Client: The target is an ATP-binding protein from Succinimonas, or possibly one domain of it: MIVEKEFNSDIESLNDIQDFISQTAKNCDIPENIILRLNICTDEIVSNIIKFSEARTLSLKFVSGDDGRSFCSISYIDNGKPFNPVTEAKELDTSVPLEDREEGGMGVFIVKKMTKSVTYERDGNLNIFTISI

The starting binder is a nanobody: QVQLQESGGGLVQAGGSLRLSCAASGTIFVINPNGWYRQAPGKERELVASIYGRNRTNYADSVKGRFTISRDNAKNTVYLQMNSLKPEDTAVYYCAVLVFALDPDLPDDKYWGQGTQVTVSS

Modelled complex:
């Protein structure tokens, strides 16, 4: 199943984005704990897009029914300036304890740990960031 | 590993208010979803409210507008403010936390408190 929806890229849309993910995942019989992982990851990813890519719109593409190795994938597609939240992460400075690192670095670290894969692609004027769980 | 201690239950008249607290001990994680569940006699345990992510909340329809869940991350404590209480709210209230395995192929763990009794008299 493939479901796609466009939103304004602003903080006021964040709850609507997460409601979309939750309802779509429930309709695909995805377990509650995985839905919660998706929403935690989405909160961090979308907040970074709003803060740093300066996009006007943000589209989410939800894909379910993978090869049995993943529950789903979500692509976050925005029309802002190039921004890869993975390459902006600072979470792996081993000279600083994890709890003392910058909050933005913590968020990307969590996304990497809670997902099976993350990828980033710039295609024309679009950023395409994809997670698979 | 994670221990949860509820407090704030008790006897209250209908229309009154109570505030439940759930203090967590051990390593507590800002990202872990916390929730309040309740179980009335002869009924199944049901979700009352949950808080997760960047303060995203969810409520059972029966408590919307009357109950408010909140989190104090510095104290590792989650609260449930219960207003306009009804006799139907009488139940044992349980705090729960979902601890994510930082590997999507491993099971997440759910921890429960011992419960606190809330009794609403008419």
């Amino acid at each position: 199943m493939i479901v796609e929806k466009e939103f304004n890229s602003d903080i006021e849309s964040l709850n609507d984005i997460q409601d979309f993910i939750s309802q779509t995942a429930k309709n695909c019989d995805i377990p509650e704990n995985i839905i919660l992982r998706l929403n935690i990851c989405t909160d961090e990813i979308v907040s970074n897009i709003i803060k740093f890519s300066e996009a006007r719109t943000l589209s989410l593409k939800f894909v379910s029914g993978d090869d049995g190795r993943s529950f789903c994938s979500i692509s976050y597609i925005d029309n802002g300036k190039p921004f890869n939240p993975v390459t902006e992460a600072k979470e792996l400075d081993t000279s600083v304890p994890l709890e003392d690192r910058e909050e933005g670095g913590m968020g990307v670290f969590i996304v990497k740990k809670m997902t099976k894969s993350v990828t980033y692609e710039r295609d024309g004027n679009l950023n395409i960031f994809t997670i698979s769980i | 590993q994670v221990q949860l201690q509820e407090s704030g239950g008790g006897l209250v008249q209908a229309g009154g208010s109570l505030r439940l607290s759930c203090a967590a001990s051990g390593t507590i994680f800002v990202i872990n979803p916390n929730g309040w569940y309740r179980q009335a006699p002869g009924k199944e345990r049901e979700l009352v409210a949950s808080i997760y992510g960047r303060n995203r909340t969810n409520y059972a329809d029966s408590v919307k507008g009357r109950f408010t869940i909140s989190r104090d991350n510095a104290k590792n404590t989650v609260y449930l403010q219960m207003n306009s209480l009804k006799p139907e709210d009488t139940a044992v209230y349980y705090c729960a936390v979902l601890v994510f395995a930082l590997d999507p192929d491993l099971p997440d763990d759910k921890y429960w408190g011992q419960g606190t009794q809330v009794t609403v008299s008419s």

Where does it sit?

Consultant: On a mostly helical surface, where binder I31, P33, Y52 and F100 cover the target's hydrophobic L36, I40, I110 and M114. Around these lie the target's acidic D19, D43 and E44 and basic R37, K113 and K116. Numbering is sequential along each chain, not by antibody convention. All structures and effects on binding here are computed, not measured.

Client: How does R56Y+L102Y alter the way the binder recognises the target?

Consultant: Predicted recognition worsens, so the starting design remains the running best. There, binder R56 touches target Q18 and forms a salt bridge with D19, while binder L102 rests against target K113. The candidate cannot be placed reliably, so its contacts offer no explanation.

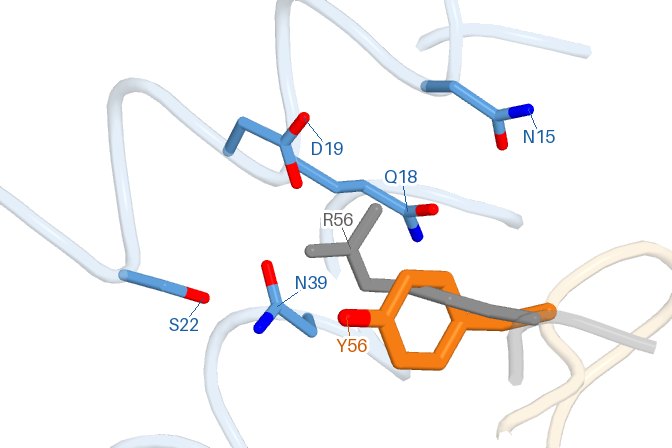
R56Y is shown near target Q18 and D19, with the old side chain gray, the new one orange and target residues blue. Here and below, any dashes link polar atoms that lie close in one sampled model; the text counts only contacts that most of the models share.

Client: Could P104E give the binder a tighter hold?

Consultant: No, the modelled hold stays similar, and we keep proline. It lies against target T115 and K116, whereas glutamate finds no steady partner. Binder D105 also loses its salt bridge to target K116, which suggests that pairing is dispensable.

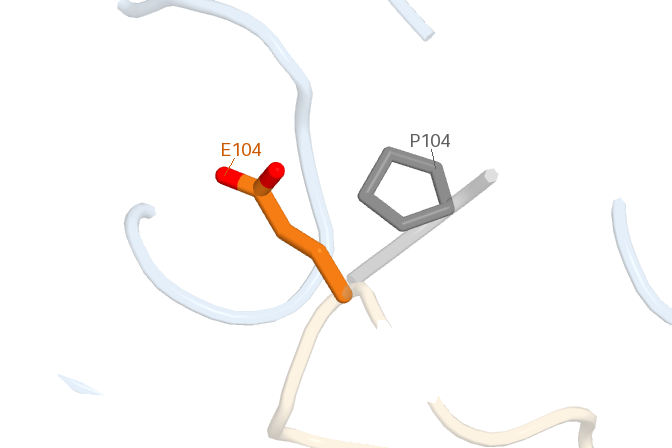
P104E is shown with the old binder laid onto the new pose and no target residue close enough to draw.

Client: How does R56N compare with the running best in affinity?

Consultant: It is predicted to match it closely and is not adopted. Asparagine gives up the salt bridge to target D19 and only grazes Q18 and D43, so the arginine seems to contribute little overall.

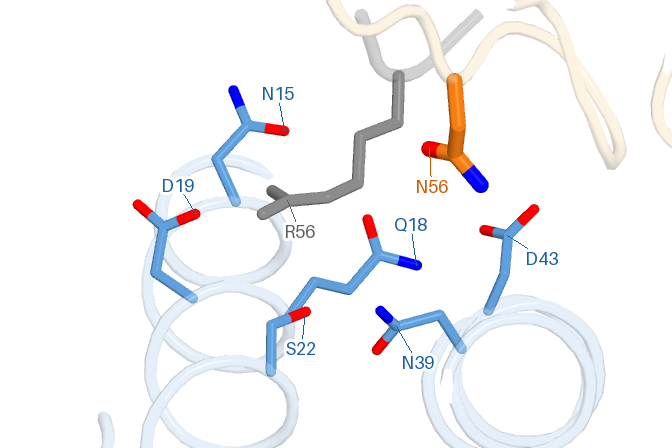
R56N is shown near target Q18, D19 and D43.

Client: How's binding affected by R56D+D108G?

Consultant: Very negatively, by prediction, and no reliable pose emerges. Removing binder D108 sacrifices a hydrogen bond to target N33 and a salt bridge to R37, while binder D56 may be repelled by target D19 and D43. Either could be responsible, and both mutations are dropped.

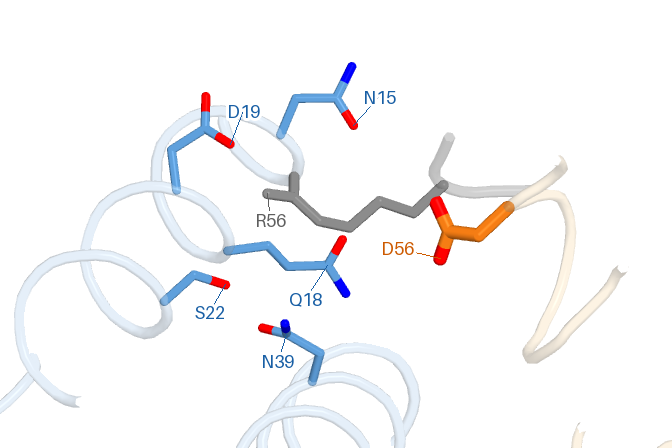
R56D is shown near target N15, Q18 and D19.

Client: Tell me whether P104I gains or loses affinity.

Consultant: Neither; computed affinity is about the same, so proline stays. Isoleucine keeps the contacts with target T115 and K116 and also reaches R37, M114 and I133. Touching more of the target does not necessarily improve a design.

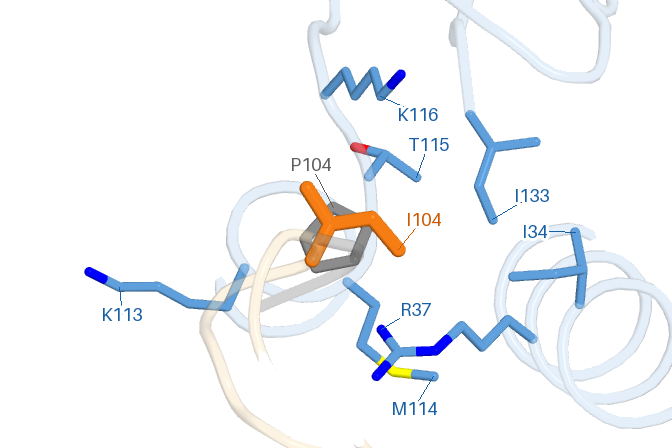
P104I is shown among target R37, M114, T115, K116 and I133.

Client: How does L102D alter recognition?

Consultant: Predicted recognition improves, making this the running best. Leucine merely leans on target K113, while aspartate forms a salt bridge with it, the likely source of the gain. Elsewhere, binder R56 switches from target D19 to D43, binder P104 reaches target R37 and I133, and binder L98 leaves target N33.

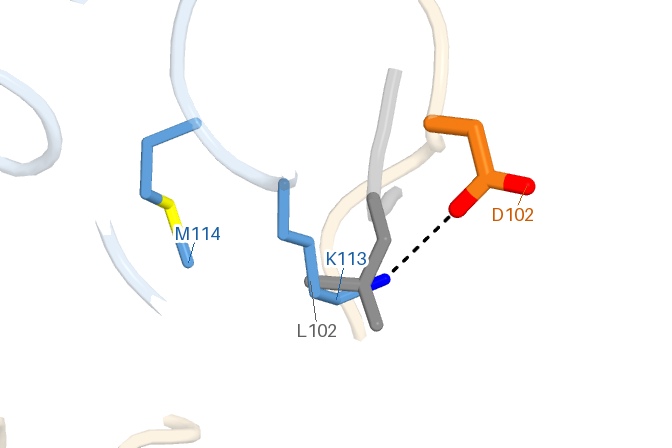
L102D is shown beside target K113 and M114.

Client: Could adding L98F tighten the hold?

Consultant: No, a looser hold is expected, so leucine stays. It only brushes target L36, whereas phenylalanine meets N33. Binder I31 gains target M106, but binder R56 loses its bridge to target D43, and binder P104 loses target R37 and I133. The ring may shift the binder unfavorably.

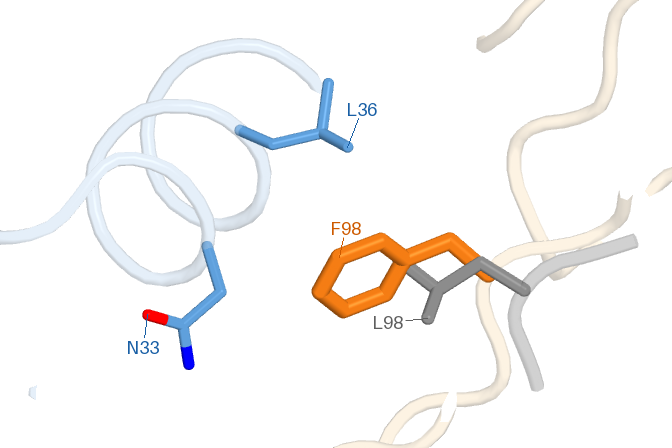
L98F is shown beside target N33 and L36.

Client: How does V30R compare with the running best?

Consultant: It outperforms it in predicted affinity and is carried forward. In CDR1, valine touches target M106, while arginine forms salt bridges with target E44 and E103. Binder I31 takes over the M106 contact. A long, positive side chain appears to suit this acidic edge.

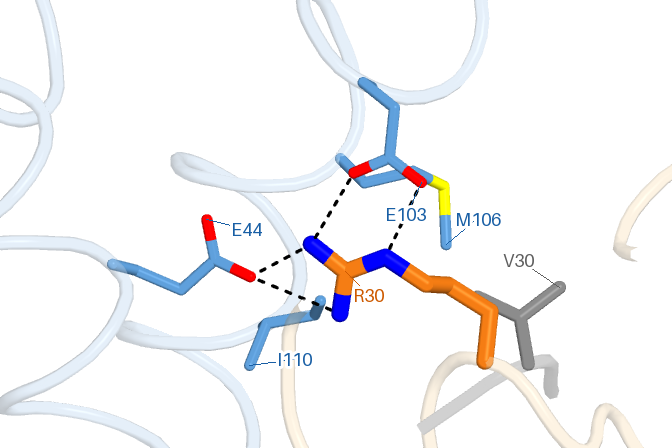
V30R is shown with target E44, E103 and M106.

Client: How's binding affected by I31V?

Consultant: Hardly at all in the model, and isoleucine is retained. The shorter valine loses target M106 but still meets F109, I110 and K113, apparently preserving enough of the packing.

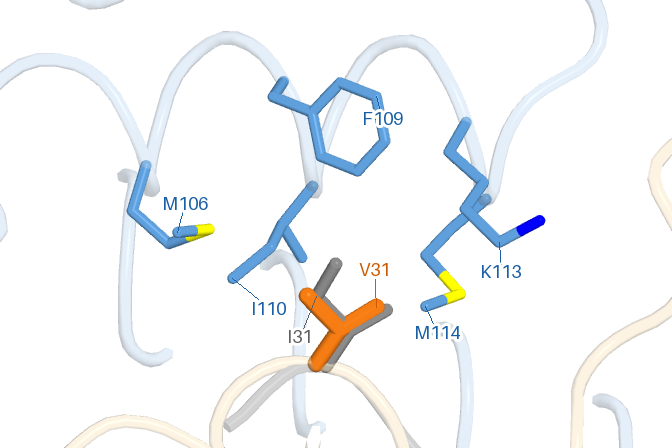
I31V is shown among target M106, F109, I110 and K113.

Client: Tell me whether R56S+D103S+P104V gains or loses affinity.

Consultant: It gains predicted affinity and becomes the running best. Binder R56, by now hydrogen-bonded to target N15, gives way to a serine that bonds to Q18 and D43. Neighbouring binder N55 gains target I11, D43 and S47, perhaps because the smaller residue lets CDR2 settle closer.

In CDR3, S103 grazes target R37, where aspartate has no steady contact. Binder V104 keeps target R37 and I133 and trades K116 for F71. Binder D105 loses its bridge to target K116, and binder D108 its hydrogen bond to target N33. No single mutation can take the credit.

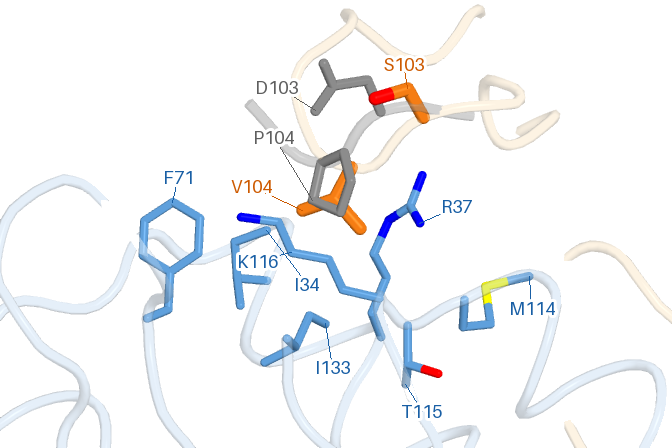
P104V and D103S are shown near target R37, F71, K116 and I133.

Client: How does P33V+L98W alter recognition?

Consultant: Modelled recognition improves, and both mutations are kept. Binder V33 covers target L36 and I40 as proline does, while W98 turns a glancing contact with target L36 into packing across E32, N33 and L36. The binder's framework Y37 gains a hydrogen bond to target E32, and binder F100 reaches target N33.

The broad tryptophan ring is a plausible contributor, but it is not tested alone. Phenylalanine's poorer result there suggests that bulk is not enough.

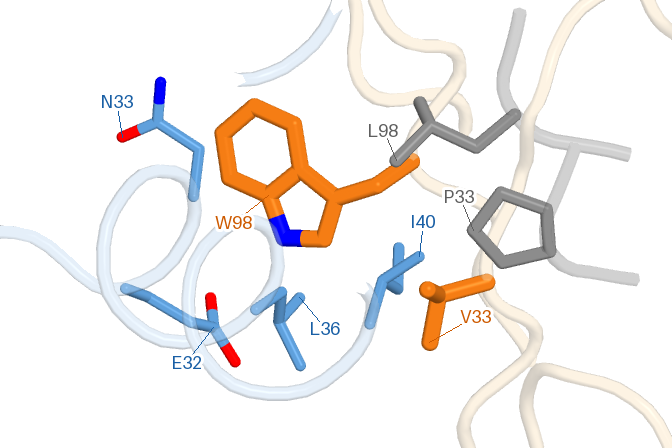
P33V and L98W are shown with target E32, N33, L36 and I40.

Client: Could F100I give a tighter hold?

Consultant: No, the predicted hold is far looser, so phenylalanine stays. Its ring spans target N33, L36, R37, I40 and M114, while isoleucine reaches only R37 and I40. Binder D102 also loses its bridge to target K113, and new backbone hydrogen bonds from CDR3 apparently cannot compensate. The ring's shape seems to matter beyond its hydrophobicity.

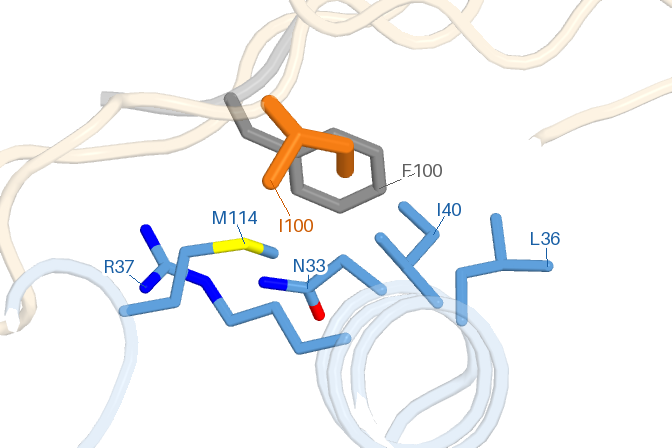
F100I is shown among target N33, L36, R37, I40 and M114.

Client: How does S56L compare with the running best?

Consultant: It matches it closely in computed affinity, and serine remains. Leucine replaces the hydrogen bond to target D43 with packing against Q18, N39, I40 and D43. Meanwhile binder Y52 loses target Q18 and N39, and binder W98 loses target E32, so gains and losses may cancel.

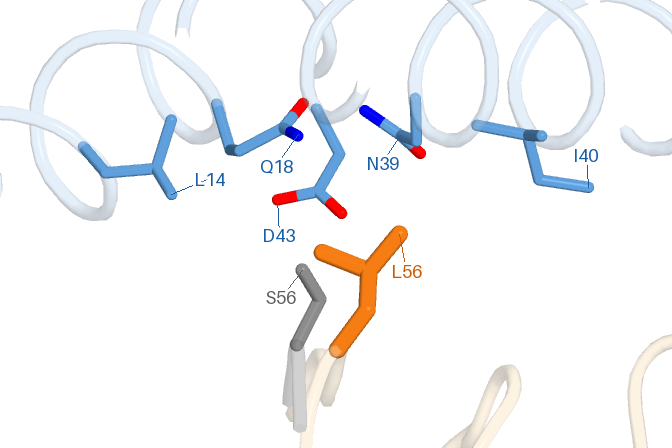
S56L is shown with target Q18, N39, I40 and D43.

Client: How's binding affected by K110Y?

Consultant: Negatively, in the prediction, so lysine is kept. Binder K110 forms a salt bridge with target E32, whereas tyrosine makes no lasting contact. Binder W98 loses touch with that glutamate too. The positive charge probably helps secure this edge of the interface.

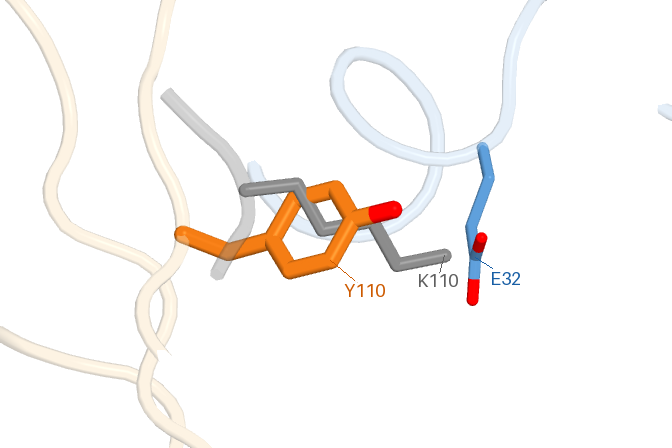
K110Y is shown near target E32.

Client: Tell me whether V33N+Y52K gains or loses affinity.

Consultant: It loses a great deal of predicted affinity and is set aside. In the running best, binder V33 covers target L36 and I40, and binder Y52 lies against target Q18, N39 and I40. Burying polar and charged groups there is plausibly costly, but the candidate has no dependable pose, and the mutations' effects cannot be separated.

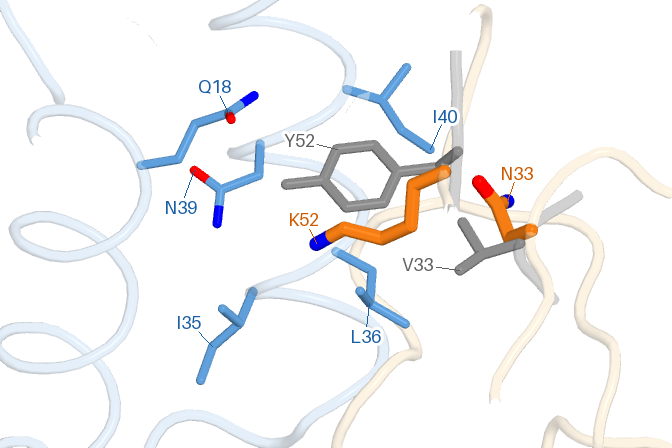
Y52K and V33N are shown laid onto the earlier design's pose, near target Q18, L36, N39 and I40.

Client: How does W98L+S103D+V104P alter recognition?

Consultant: Predicted recognition worsens sharply, so these returns to the starting residues are rejected. Binder positions 103 and 104 keep the same partners, but L98 only skims target L36, where tryptophan covers E32, N33 and L36. Binder Y37 loses its hydrogen bond to target E32, and binder F100 loses target N33. This points toward position 98 without isolating it.

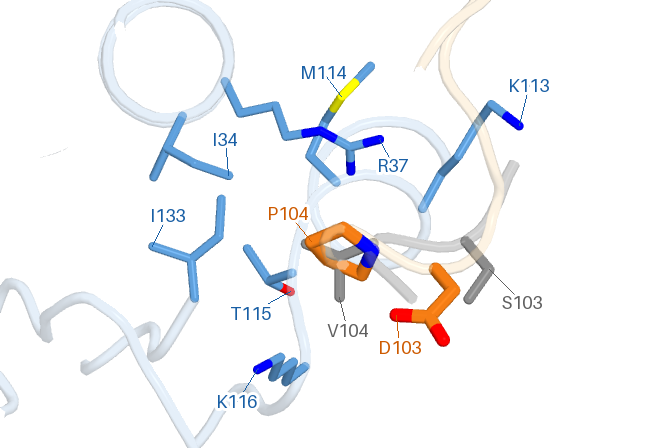
V104P and S103D are shown near target R37, T115, K116 and I133.

Client: Which design is best overall?

Consultant: The one carrying V30R+P33V+R56S+L98W+L102D+D103S+P104V. It is predicted to bind far better than the start, with a confidently modelled interface.

Its sequence is: QVQLQESGGGLVQAGGSLRLSCAASGTIFRINVNGWYRQAPGKERELVASIYGRNSTNYADSVKGRFTISRDNAKNTVYLQMNSLKPEDTAVYYCAVWVFADSVDLPDDKYWGQGTQVTVSS

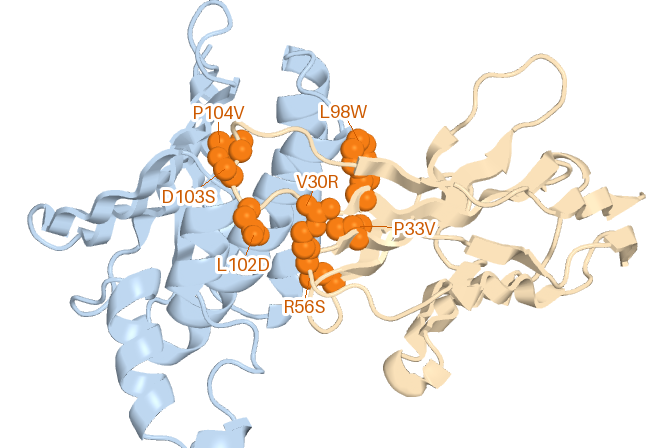
The whole final complex is shown with the target pale blue, the binder pale orange and side chains that differ from the start as orange spheres.

Client: What does this target want from a binder?

Consultant: The predictions favor a hydrophobic centre ringed by complementary charges. At the centre, the binder's aromatic F100 covers target L36, I40 and M114, supported by binder V33, Y52 and W98, though evidence for those residues comes from combined mutations.

Around it, they favor binder D102 facing target K113, and binder K110 facing target E32. Binder R30 helps near target E44 and E103, although its salt bridges are not among the final design's contacts. Binder D108 is probably worth keeping against target R37.

Other binder positions are more forgiving: 31 accepts isoleucine or valine, and 56 and 104 tolerate several side chains, with serine and valine in the best combination. The predictions argue against replacing the ring at 100 with isoleucine, removing the charge at 110, or introducing phenylalanine alone at 98. Less certainly, they discourage polar substitutions at 33 and 52 together, and an acid at 56 combined with the loss of D108.